User: The target is a bacterial MEDS domain-containing protein.

Target sequence: MHTTRQVTVDLGISDEHVAVSDHVAYFWETEEQFADAVRFLEVGFRGADHGVVFGHPDANAKVLSILKSHGFDHEKLGTDGRLTVLGGKPSGDDMLTEVGGAFQHAIDGGAPLVRLLGNLGWGHRDWPTDLDILEFESKVTGACRSFPCVVVCMYDYTQLSGRIVVHGAYETHPLTVCGNVLRENPHHLAIDTFLAKVEKARAEKVA

Starting nanobody, numbered sequentially along the chain: EVQLVESGGGLVQAGGSLRLSCVASGITVEESYLAWYRQPPGNERDWVATIVGDNTFYADSVKGRFTVSRDNAKNTLYLQMNSLEPEDTATYYCWDYNDEIWGQGTLVTVSS

Predicted starting complex, target first:
């Protein structure tokens, strides 16, 4: 028996809609495309949704700057309890705990939906390792089912390695956006299958 | 003209149960993102439960006691409230996410 997925959430990008608890990989190469992804948060702020900006401090600052230039006062949104800005933590489990706590707090405060826009900081030396970020990405898909949320993770596919695009984006995200086209991703792996790969990779590096 | 009309509120003793209804028109509950909120006397509205597609979500304070559901043939959203506590006393509202429309509310009073 096939269940029907209800696509009720305006993604704010190219008139596309997604379902509650969807986890989307957004591929970008131009500054215009980066700014377009920020509209995902903006459409939520025009309603009652809570926004989460999660990622490396440099990318977070860029997202906030774009919000301001588009007429959204991110400082006021923060003091009003409408926006949370989070950074990375030492492990994928720590990152998931922080994100889950922010989601729970927002929902308990009455937000009908939480929108997370993520720029995870792949490859940075003073940041969680790529394996930690892979663990986070795979676990986010499962954790999304626990909250009324939509998560969009951004990938600069002109600068990231093919390994990160395949394993970070395609293998962990049920949905992708590229060229403003939303697609179901047949290449994503079941969460348990992907986590087993991450655990094996960690064991090989330690040994 | 989306309209949401709640009913089923009333006075109930602690430990009791009530079932609230929200009859919708202008939308199809099966395809809608719907929620229950409640406003305790003298307080702001608090989120209670959400239903969208096959997904349901609950506030921690009601989890395990309240169940949200719908009857597509009657175009009606339900909230089954069990093991009621005096802190559940509030006006209960149904809400449509996409249209941002509230019902008029139904009062639930739980006596000790």
């Amino acid at each position: 028996m096939h269940t029907t997925r209800q696509v009720t959430v305006d993604l704010g990008i190219s008139d596309e809609h997604v379902a509650v608890s969807d986890h989307v990989a957004y591929f970008w190469e131009t500054e215009e495309q980066f700014a377009d992804a920020v509209r995902f948060l903006e459409v939520g702020f025009r309603g009652a949704d809570h926004g989460v900006v999660f990622g490396h401090p440099d990318a977070n600052a860029k997202v906030l700057s774009i919000l301001k230039s588009h007429g959204f006062d991110h400082e006021k949104l923060g003091t009003d309890g409408r926006l949370t800005v989070l950074g990375g933590k030492p492990s994928g489990d720590d990152m998931l705990t922080e994100v889950g706590g922010a989601f729970q707090h927002a929902i308990d405060g009455g937000a009908p939906l939480v929108r997370l826009l993520g720029n995870l900081g792949w490859g940075h030396r003073d940041w969680p390792t790529d394996l930690d970020i892979l663990e986070f990405e795979s676990k986010v898909t499962g954790a999304c089912r626990s909250f009324p949320c939509v998560v969009v993770c951004m990938y600069d596919y002109t600068q990231l390695s093919g390994r990160i695009v395949v394993h970070g984006a395609y293998e962990t995200h049920p949905l992708t956006v590229c060229g403003n086209v939303l697609r179901e991703n047949p290449h994503h792996l079941a969460i348990d299958t992907f986590l087993a790969k991450v655990e094996k990779a960690r064991a090989e590096k330690v040994a | 003209e989306v309209q949401l009309v709640e009913s089923g509120g009333g006075l109930v003793q602690a430990g009791g149960s009530l079932r609230l209804s929200c009859v919708a028109s202008g939308i199809t509950v099966e395809e809608s993102y719907l929620a229950w909120y409640r406003q305790p006397p003298g307080n702001e509205r608090d989120w209670v439960a959400t239903i969208v597609g096959d997904n349901t979500f609950y506030a921690d304070s009601v989890k395990g006691r309240f169940t949200v559901s719908r009857d597509n043939a009657k175009n009606t959203l339900y909230l089954q409230m069990n093991s009621l506590e005096p802190e559940d006393t509030a006006t209960y509202y149904c809400w449509d996410y996409n249209d941002e429309i509230w019902g008029q509310g139904t009062l639930v009073t739980v006596s000790s």

Model: All structures here are computed, and changes in binding reflect how a prediction model scores each variant's interface rather than any measurement.

User: With the starting nanobody as the template, what does Y33F do?

Model: It is predicted to bind far better and becomes the template. Tyr33, in CDR1, rests against the target's Val20 and Leu113 and hydrogen-bonds to its Pro112 backbone. Phe33 gives up that bond, keeps both nonpolar contacts and adds target Val9. This greasy patch seems to suit a plain ring better than one carrying a hydroxyl.

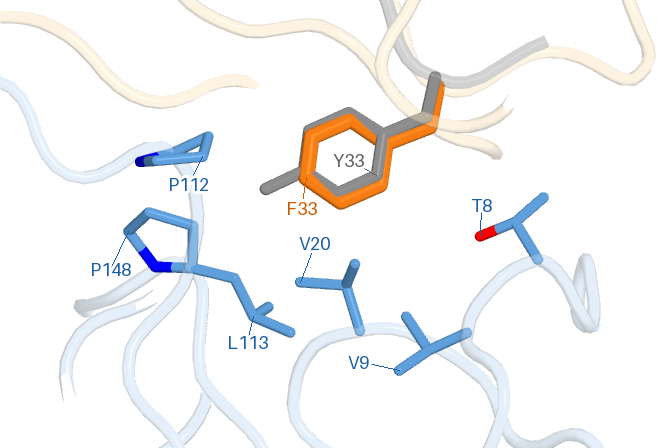
Y33F near target Val9, Val20 and Leu113, with the old side chain gray, the new one orange and target residues blue. Only one of the repeated predictions is pictured each time, with dashes for its possible hydrogen bonds; some don't hold up in repeat predictions, and the text doesn't count them.

User: What about V52S, in CDR2?

Model: That is predicted to be neutral, so the template stays. Val52 lies against target Thr8 and Val20, while the smaller serine reaches only Val20. The binder's Phe33 picks up the Thr8 contact, which may compensate.

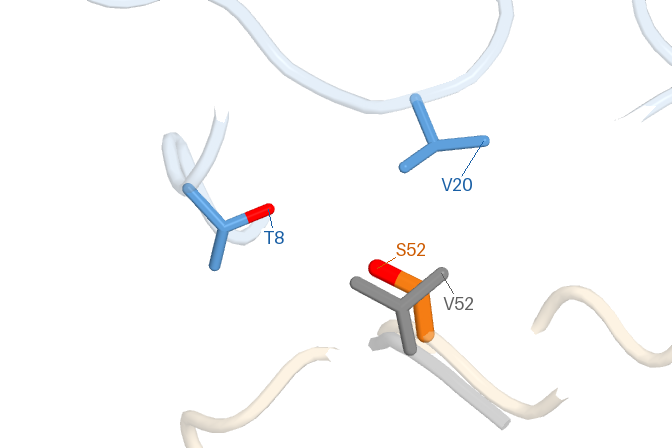
V52S beside target Thr8 and Val20.

User: How does Y97K fare?

Model: By the model, it is far less likely to bind, and no reliable docking emerges. Tyr97, in CDR3, hydrogen-bonds to target Asp49 and Arg115 and leans on Asp49, Pro112 and Leu113. Lysine might pair with the aspartate, but it lacks the ring and would bring a positive charge toward the arginine, both plausible costs.

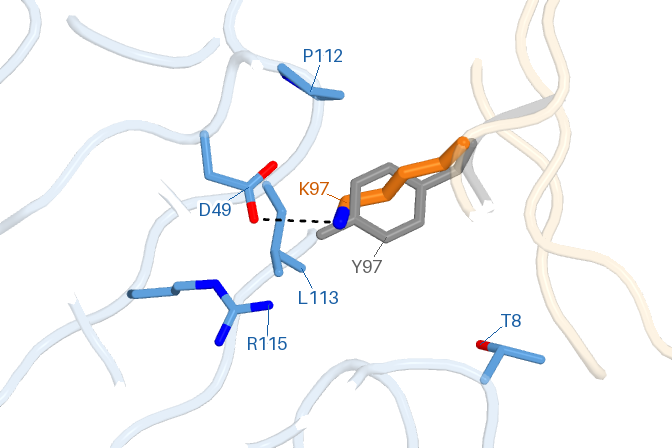
Y97K with target Asp49, Pro112, Leu113 and Arg115.

User: And E30T+N55D+F57Y?

Model: The modelled interface deteriorates. Position 30, in CDR1, grazes target Gln6 either way. In CDR2, Asn55 brushes target Val20, Ser21 and Arg145, and Asp55 only Ser21. Tyr57 keeps the phenylalanine's contacts with target Val20, Ser146, Phe147 and Pro148, and adds a hydrogen bond to Ser21. These contacts don't explain the decline.

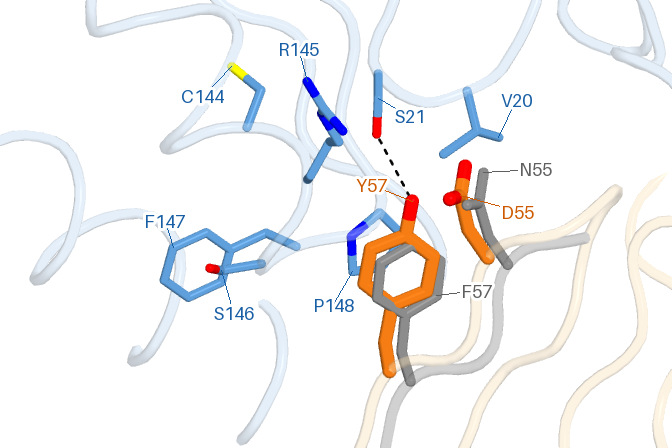
F57Y and N55D near target Val20, Ser21 and the stretch from Cys144 to Pro148.

User: What happens with F33V+D54G+N98D?

Model: This mutant is predicted to bind much worse, and the model cannot place it with confidence. Valine removes the ring that covers target Val9, Val20 and Leu113. Asp54, in CDR2, only skims target Thr4, but Asn98, in CDR3, hydrogen-bonds to the target's Thr8 backbone, and aspartate lacks its amide donor. Either the ring or the amide could matter, though the mutations cannot be separated here.

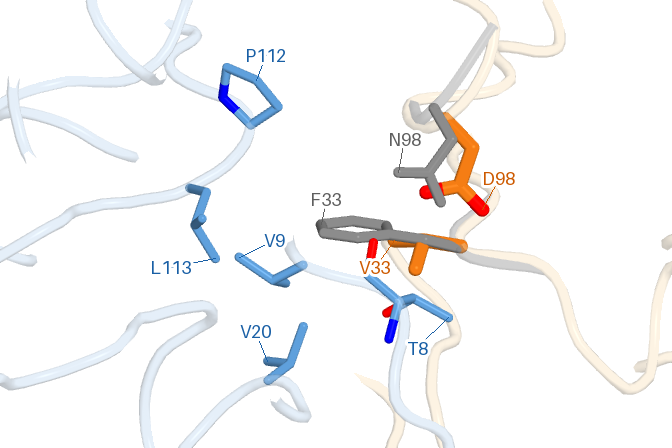
F33V and N98D, laid onto the template's pose, near target Thr8, Val9, Val20 and Leu113.

User: What is the result for G53Q+N55L+N98T?

Model: It is far inferior by the score, with no dependable binding arrangement. In the template, CDR2's Gly53 just reaches target Gln6, and Asn55 has only light contacts. Replacing Asn98 puts its bond to the target's Thr8 backbone at risk again, but the added bulk at binder position 53 or the leucine could also contribute.

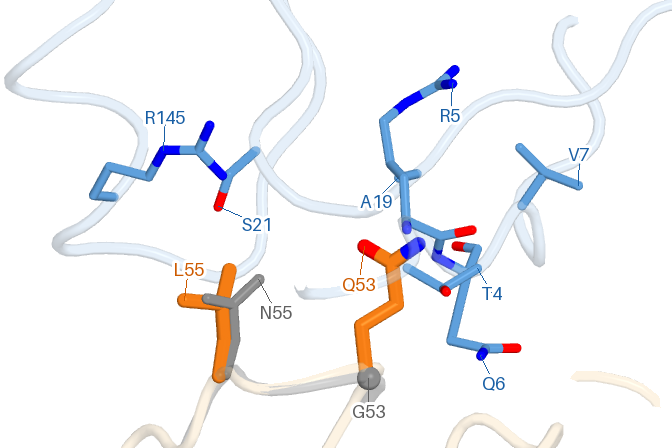
N55L and G53Q, overlaid on the template's pose, with target Gln6, Ala19, Ser21 and Arg145.

User: What does N98R do by itself?

Model: It is predicted to be deleterious. The hydrogen bond to the target's Thr8 backbone disappears, and Arg98 finds no lasting contact in exchange. A short amide probably fits this spot better than a long, charged chain.

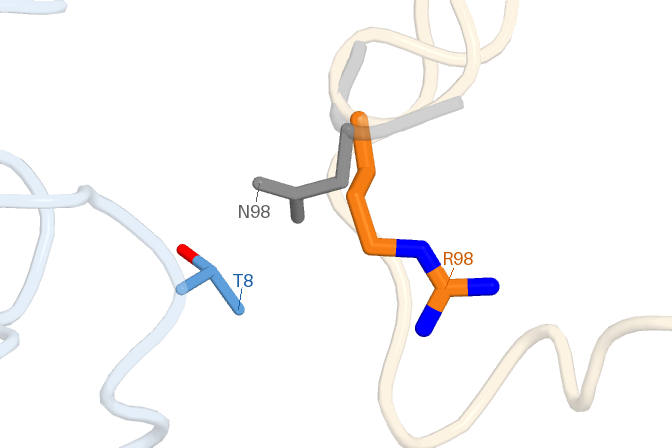
N98R next to target Thr8.

User: How about G53E+E100Q?

Model: The pair is predicted to be beneficial and is carried into the template. Where glycine hardly meets the target, Glu53 settles against its Gln6, Thr8 and Ala19, with hydrogen bonds to the Thr8 side chain and the backbone of Thr8 and Val20. Gln100, in CDR3, remains peripheral, brushing target Ala48 as well as Gly47. The new bonds make Glu53 the likelier contributor, though this mutant does not isolate it.

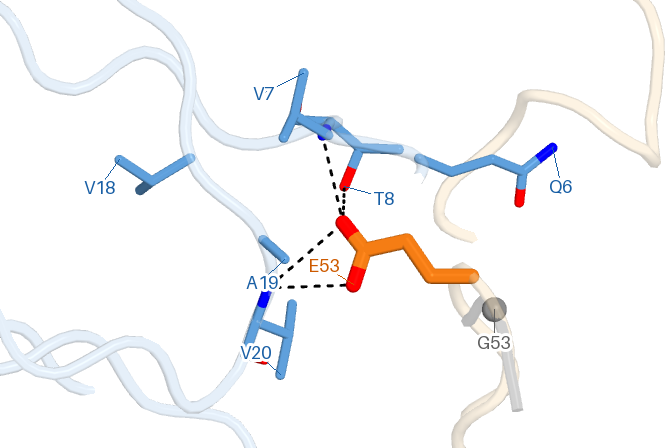
G53E among target Gln6, Thr8, Ala19 and Val20.

User: On that template, what does E31D+N98F give?

Model: The model finds it much less likely to bind and settles on no convincing complex. Glu31, in CDR1, and Asn98 both make only glancing contact with target Thr8 in this template, so lost contacts explain little. A bulky ring at binder position 98 may be hard to accommodate.

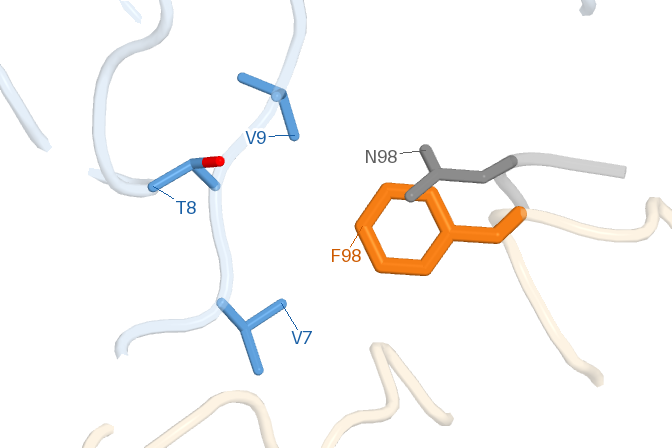
N98F beside target Val7, Thr8 and Val9.

User: And with a third mutation, E31D+N98F+D99N?

Model: It too is predicted to bind far worse than the template, again without a trustworthy placement. Asp99, in CDR3, has no consistent contact with the target, and removing its charge does not rescue the other two mutations.

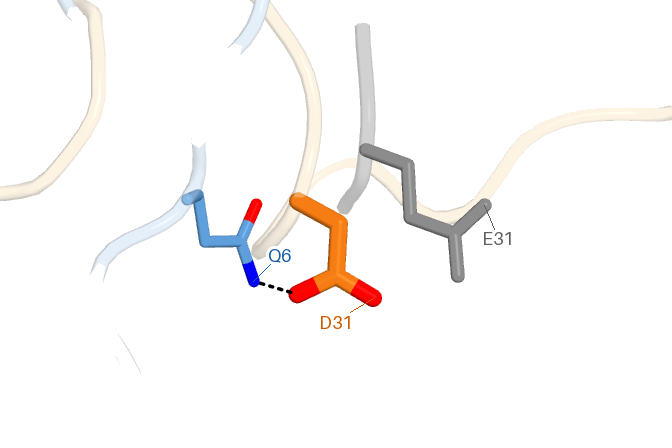
E31D near target Gln6.

User: What about V29I+N98F?

Model: The modelled interface deteriorates sharply. Position 29, in CDR1, stays clear of the target with either residue. Phe98 presses against target Val7, and the nanobody shifts: its Val52 and Glu53 also meet Val7, and its Tyr97 reaches Val9. Meanwhile Val52 loses target Thr8, and Glu53 loses its hydrogen bonds to that residue. Phe98, common to all three of these mutants, plausibly pushes the binder out of register.

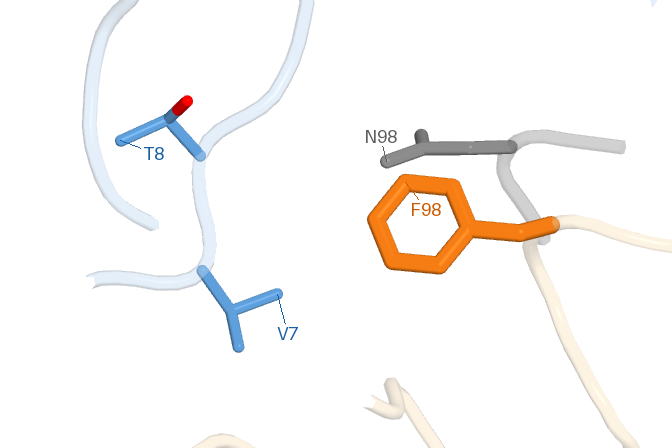
N98F with target Val7 and Thr8.

User: How does E31D+N55K+D99N come out?

Model: It is superior by the score and becomes the template. Asp31 trades the glutamate's faint touch on target Thr8 for a hydrogen bond to Gln6. Lys55 skims target Ala19 and Ser21 in addition to Val20, and Asn99 still has no stable partner. The new bond may help, but credit belongs to the set. Since Asp31 and Asn99 are tolerated here, suspicion for the earlier losses falls further on Phe98.

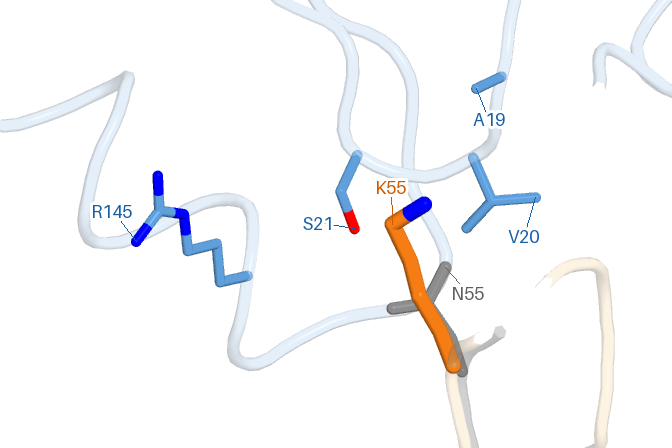
N55K near target Ala19, Val20, Ser21 and Arg145.

User: What does Q100V do?

Model: It is predicted to be strongly deleterious, leaving the docking uncertain. Gln100 only brushes target Gly47 and Ala48, too little to account for such a drop. A branched, nonpolar residue might alter the shape of CDR3, but that is conjecture.

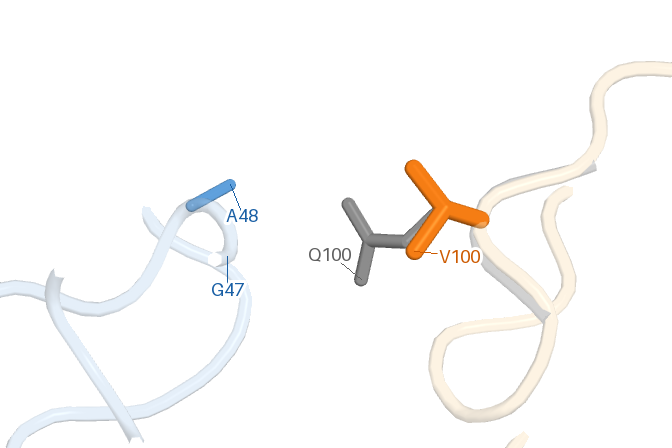
Q100V, placed on the template's pose, beside target Gly47 and Ala48.

User: And F57Y+Y97K?

Model: This mutant is far less likely to bind, by the model, which finds no credible fit. It removes the Tyr97 ring and its bonds to target Asp49 and Arg115, and adds a hydroxyl to the ring that lies on target Phe147 and Pro148. Y97K alone causes a similar collapse in an earlier template, so little can be concluded about Tyr57.

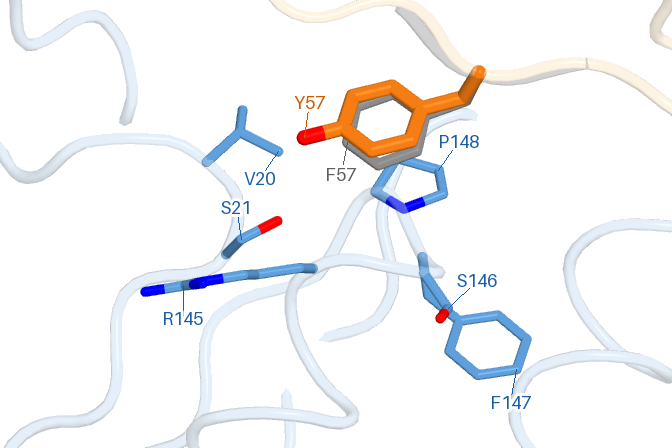
F57Y, superimposed on the template's pose, with target Val20, Ser146, Phe147 and Pro148.

User: What comes of E53G+K55R?

Model: It is predicted to bind worse. Returning to glycine removes Glu53's hydrogen bonds to target Thr8 and Val20, leaving a slight touch on Gln6, and the binder's Val52 loses Thr8 too. Arg55 gains a hydrogen bond to target Ser21 but lies against the like-charged Arg145. Both the lost bonds and the repulsion could contribute.

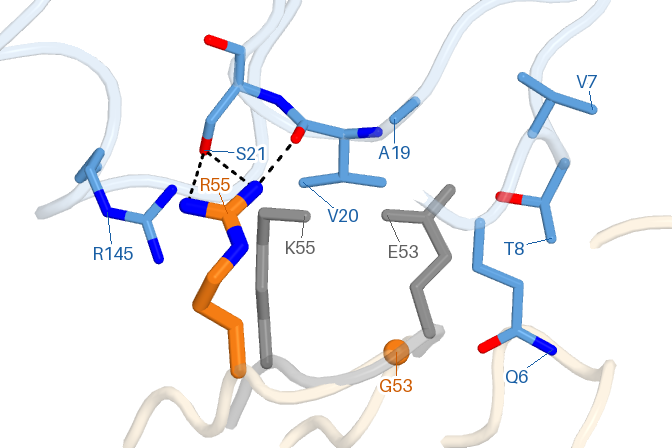
E53G and K55R with target Gln6, Thr8, Val20, Ser21 and Arg145.

User: How does D31E+F33Y+Y97W do?

Model: By the score it is greatly inferior, and its position on the target is unresolved. It replaces Asp31, which bonds to target Gln6, and restores the less favored Tyr33. Tryptophan keeps position 97 aromatic but is larger and lacks the hydroxyl suited to target Asp49 and Arg115. Its share of the loss is unknown.

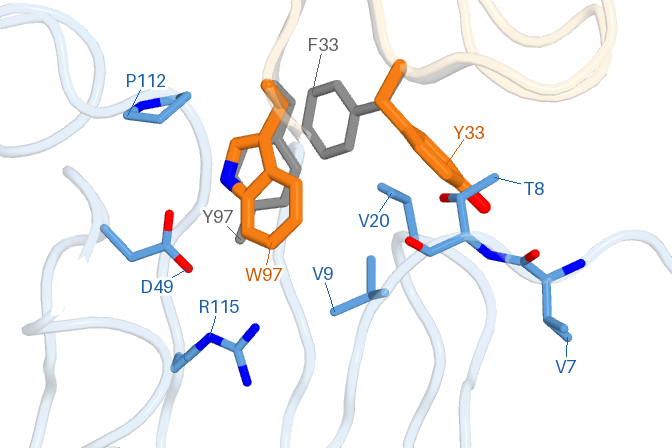
Y97W and F33Y, laid onto the template's pose, near target Val9, Val20, Asp49, Pro112 and Arg115.

User: What about E53Y?

Model: The modelled interface deteriorates greatly. Tyr53 still contacts target Gln6 and Thr8, but loses Ala19, Val20 and all the glutamate's hydrogen bonds. The binder's Glu30 also loses its backbone bond to Gln6, and Val52 its contact with Thr8. A new bond from Lys55 to the target's Val20 backbone does not compensate. This site appears to reward glutamate's hydrogen bonding rather than bulk alone.

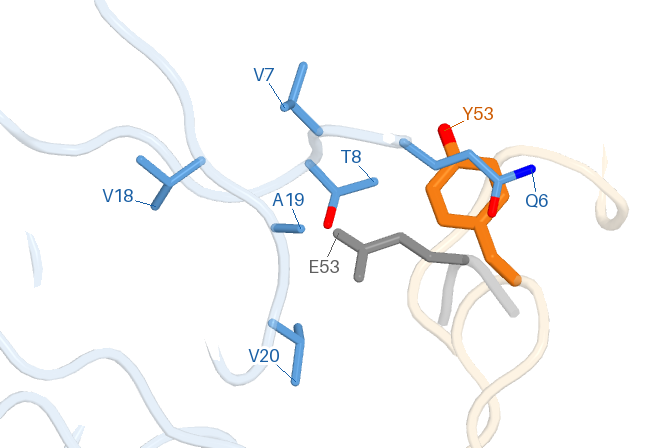
E53Y among target Gln6, Thr8, Ala19 and Val20.

User: Which design is best overall?

Model: The template carrying E31D+Y33F+G53E+N55K+D99N+E100Q. It is predicted to bind far better than the starting nanobody, and its modelled interface is confident.

Its sequence is: EVQLVESGGGLVQAGGSLRLSCVASGITVEDSFLAWYRQPPGNERDWVATIVEDKTFYADSVKGRFTVSRDNAKNTLYLQMNSLEPEDTATYYCWDYNNQIWGQGTLVTVSS

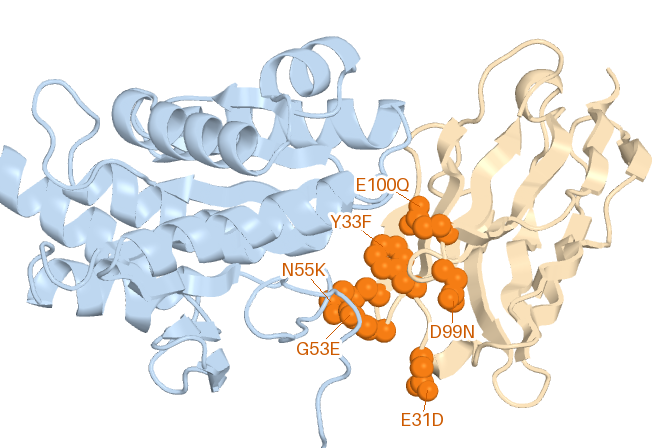
The final complex, with the target pale blue, the binder pale orange and side chains that differ from the start as orange spheres.

User: What does this target want from a binder?

Model: The predictions favor aromatic rings on its nonpolar surface, bordered by well-placed hydrogen bonds. Binder Phe33 covers target Val9, Val20 and Leu113, while Phe57 lies on Val20 and Ser146 through Pro148. Tyr97 offers both a ring for target Pro112 and Leu113 and polar bonds to Asp49 and Arg115. The binder's Tyr37, Trp47 and Trp95 meet target Gly110, Ile107 and Pro112 respectively, though no mutant tests them.

On the polar side, the model favors Glu53 bonding to target Thr8 and the Val20 backbone, with Asp31 and the Glu30 backbone engaging Gln6. Binder position 52 tolerates serine as well as valine.

The predictions argue against tyrosine at binder positions 33 or 53, lysine at 97 and valine at 100. They also favor keeping Asn98, despite its slight final contact, since every mutant replacing it is predicted to bind worse. Extra contacts are best avoided when they cost the hydrogen bonds around target Thr8.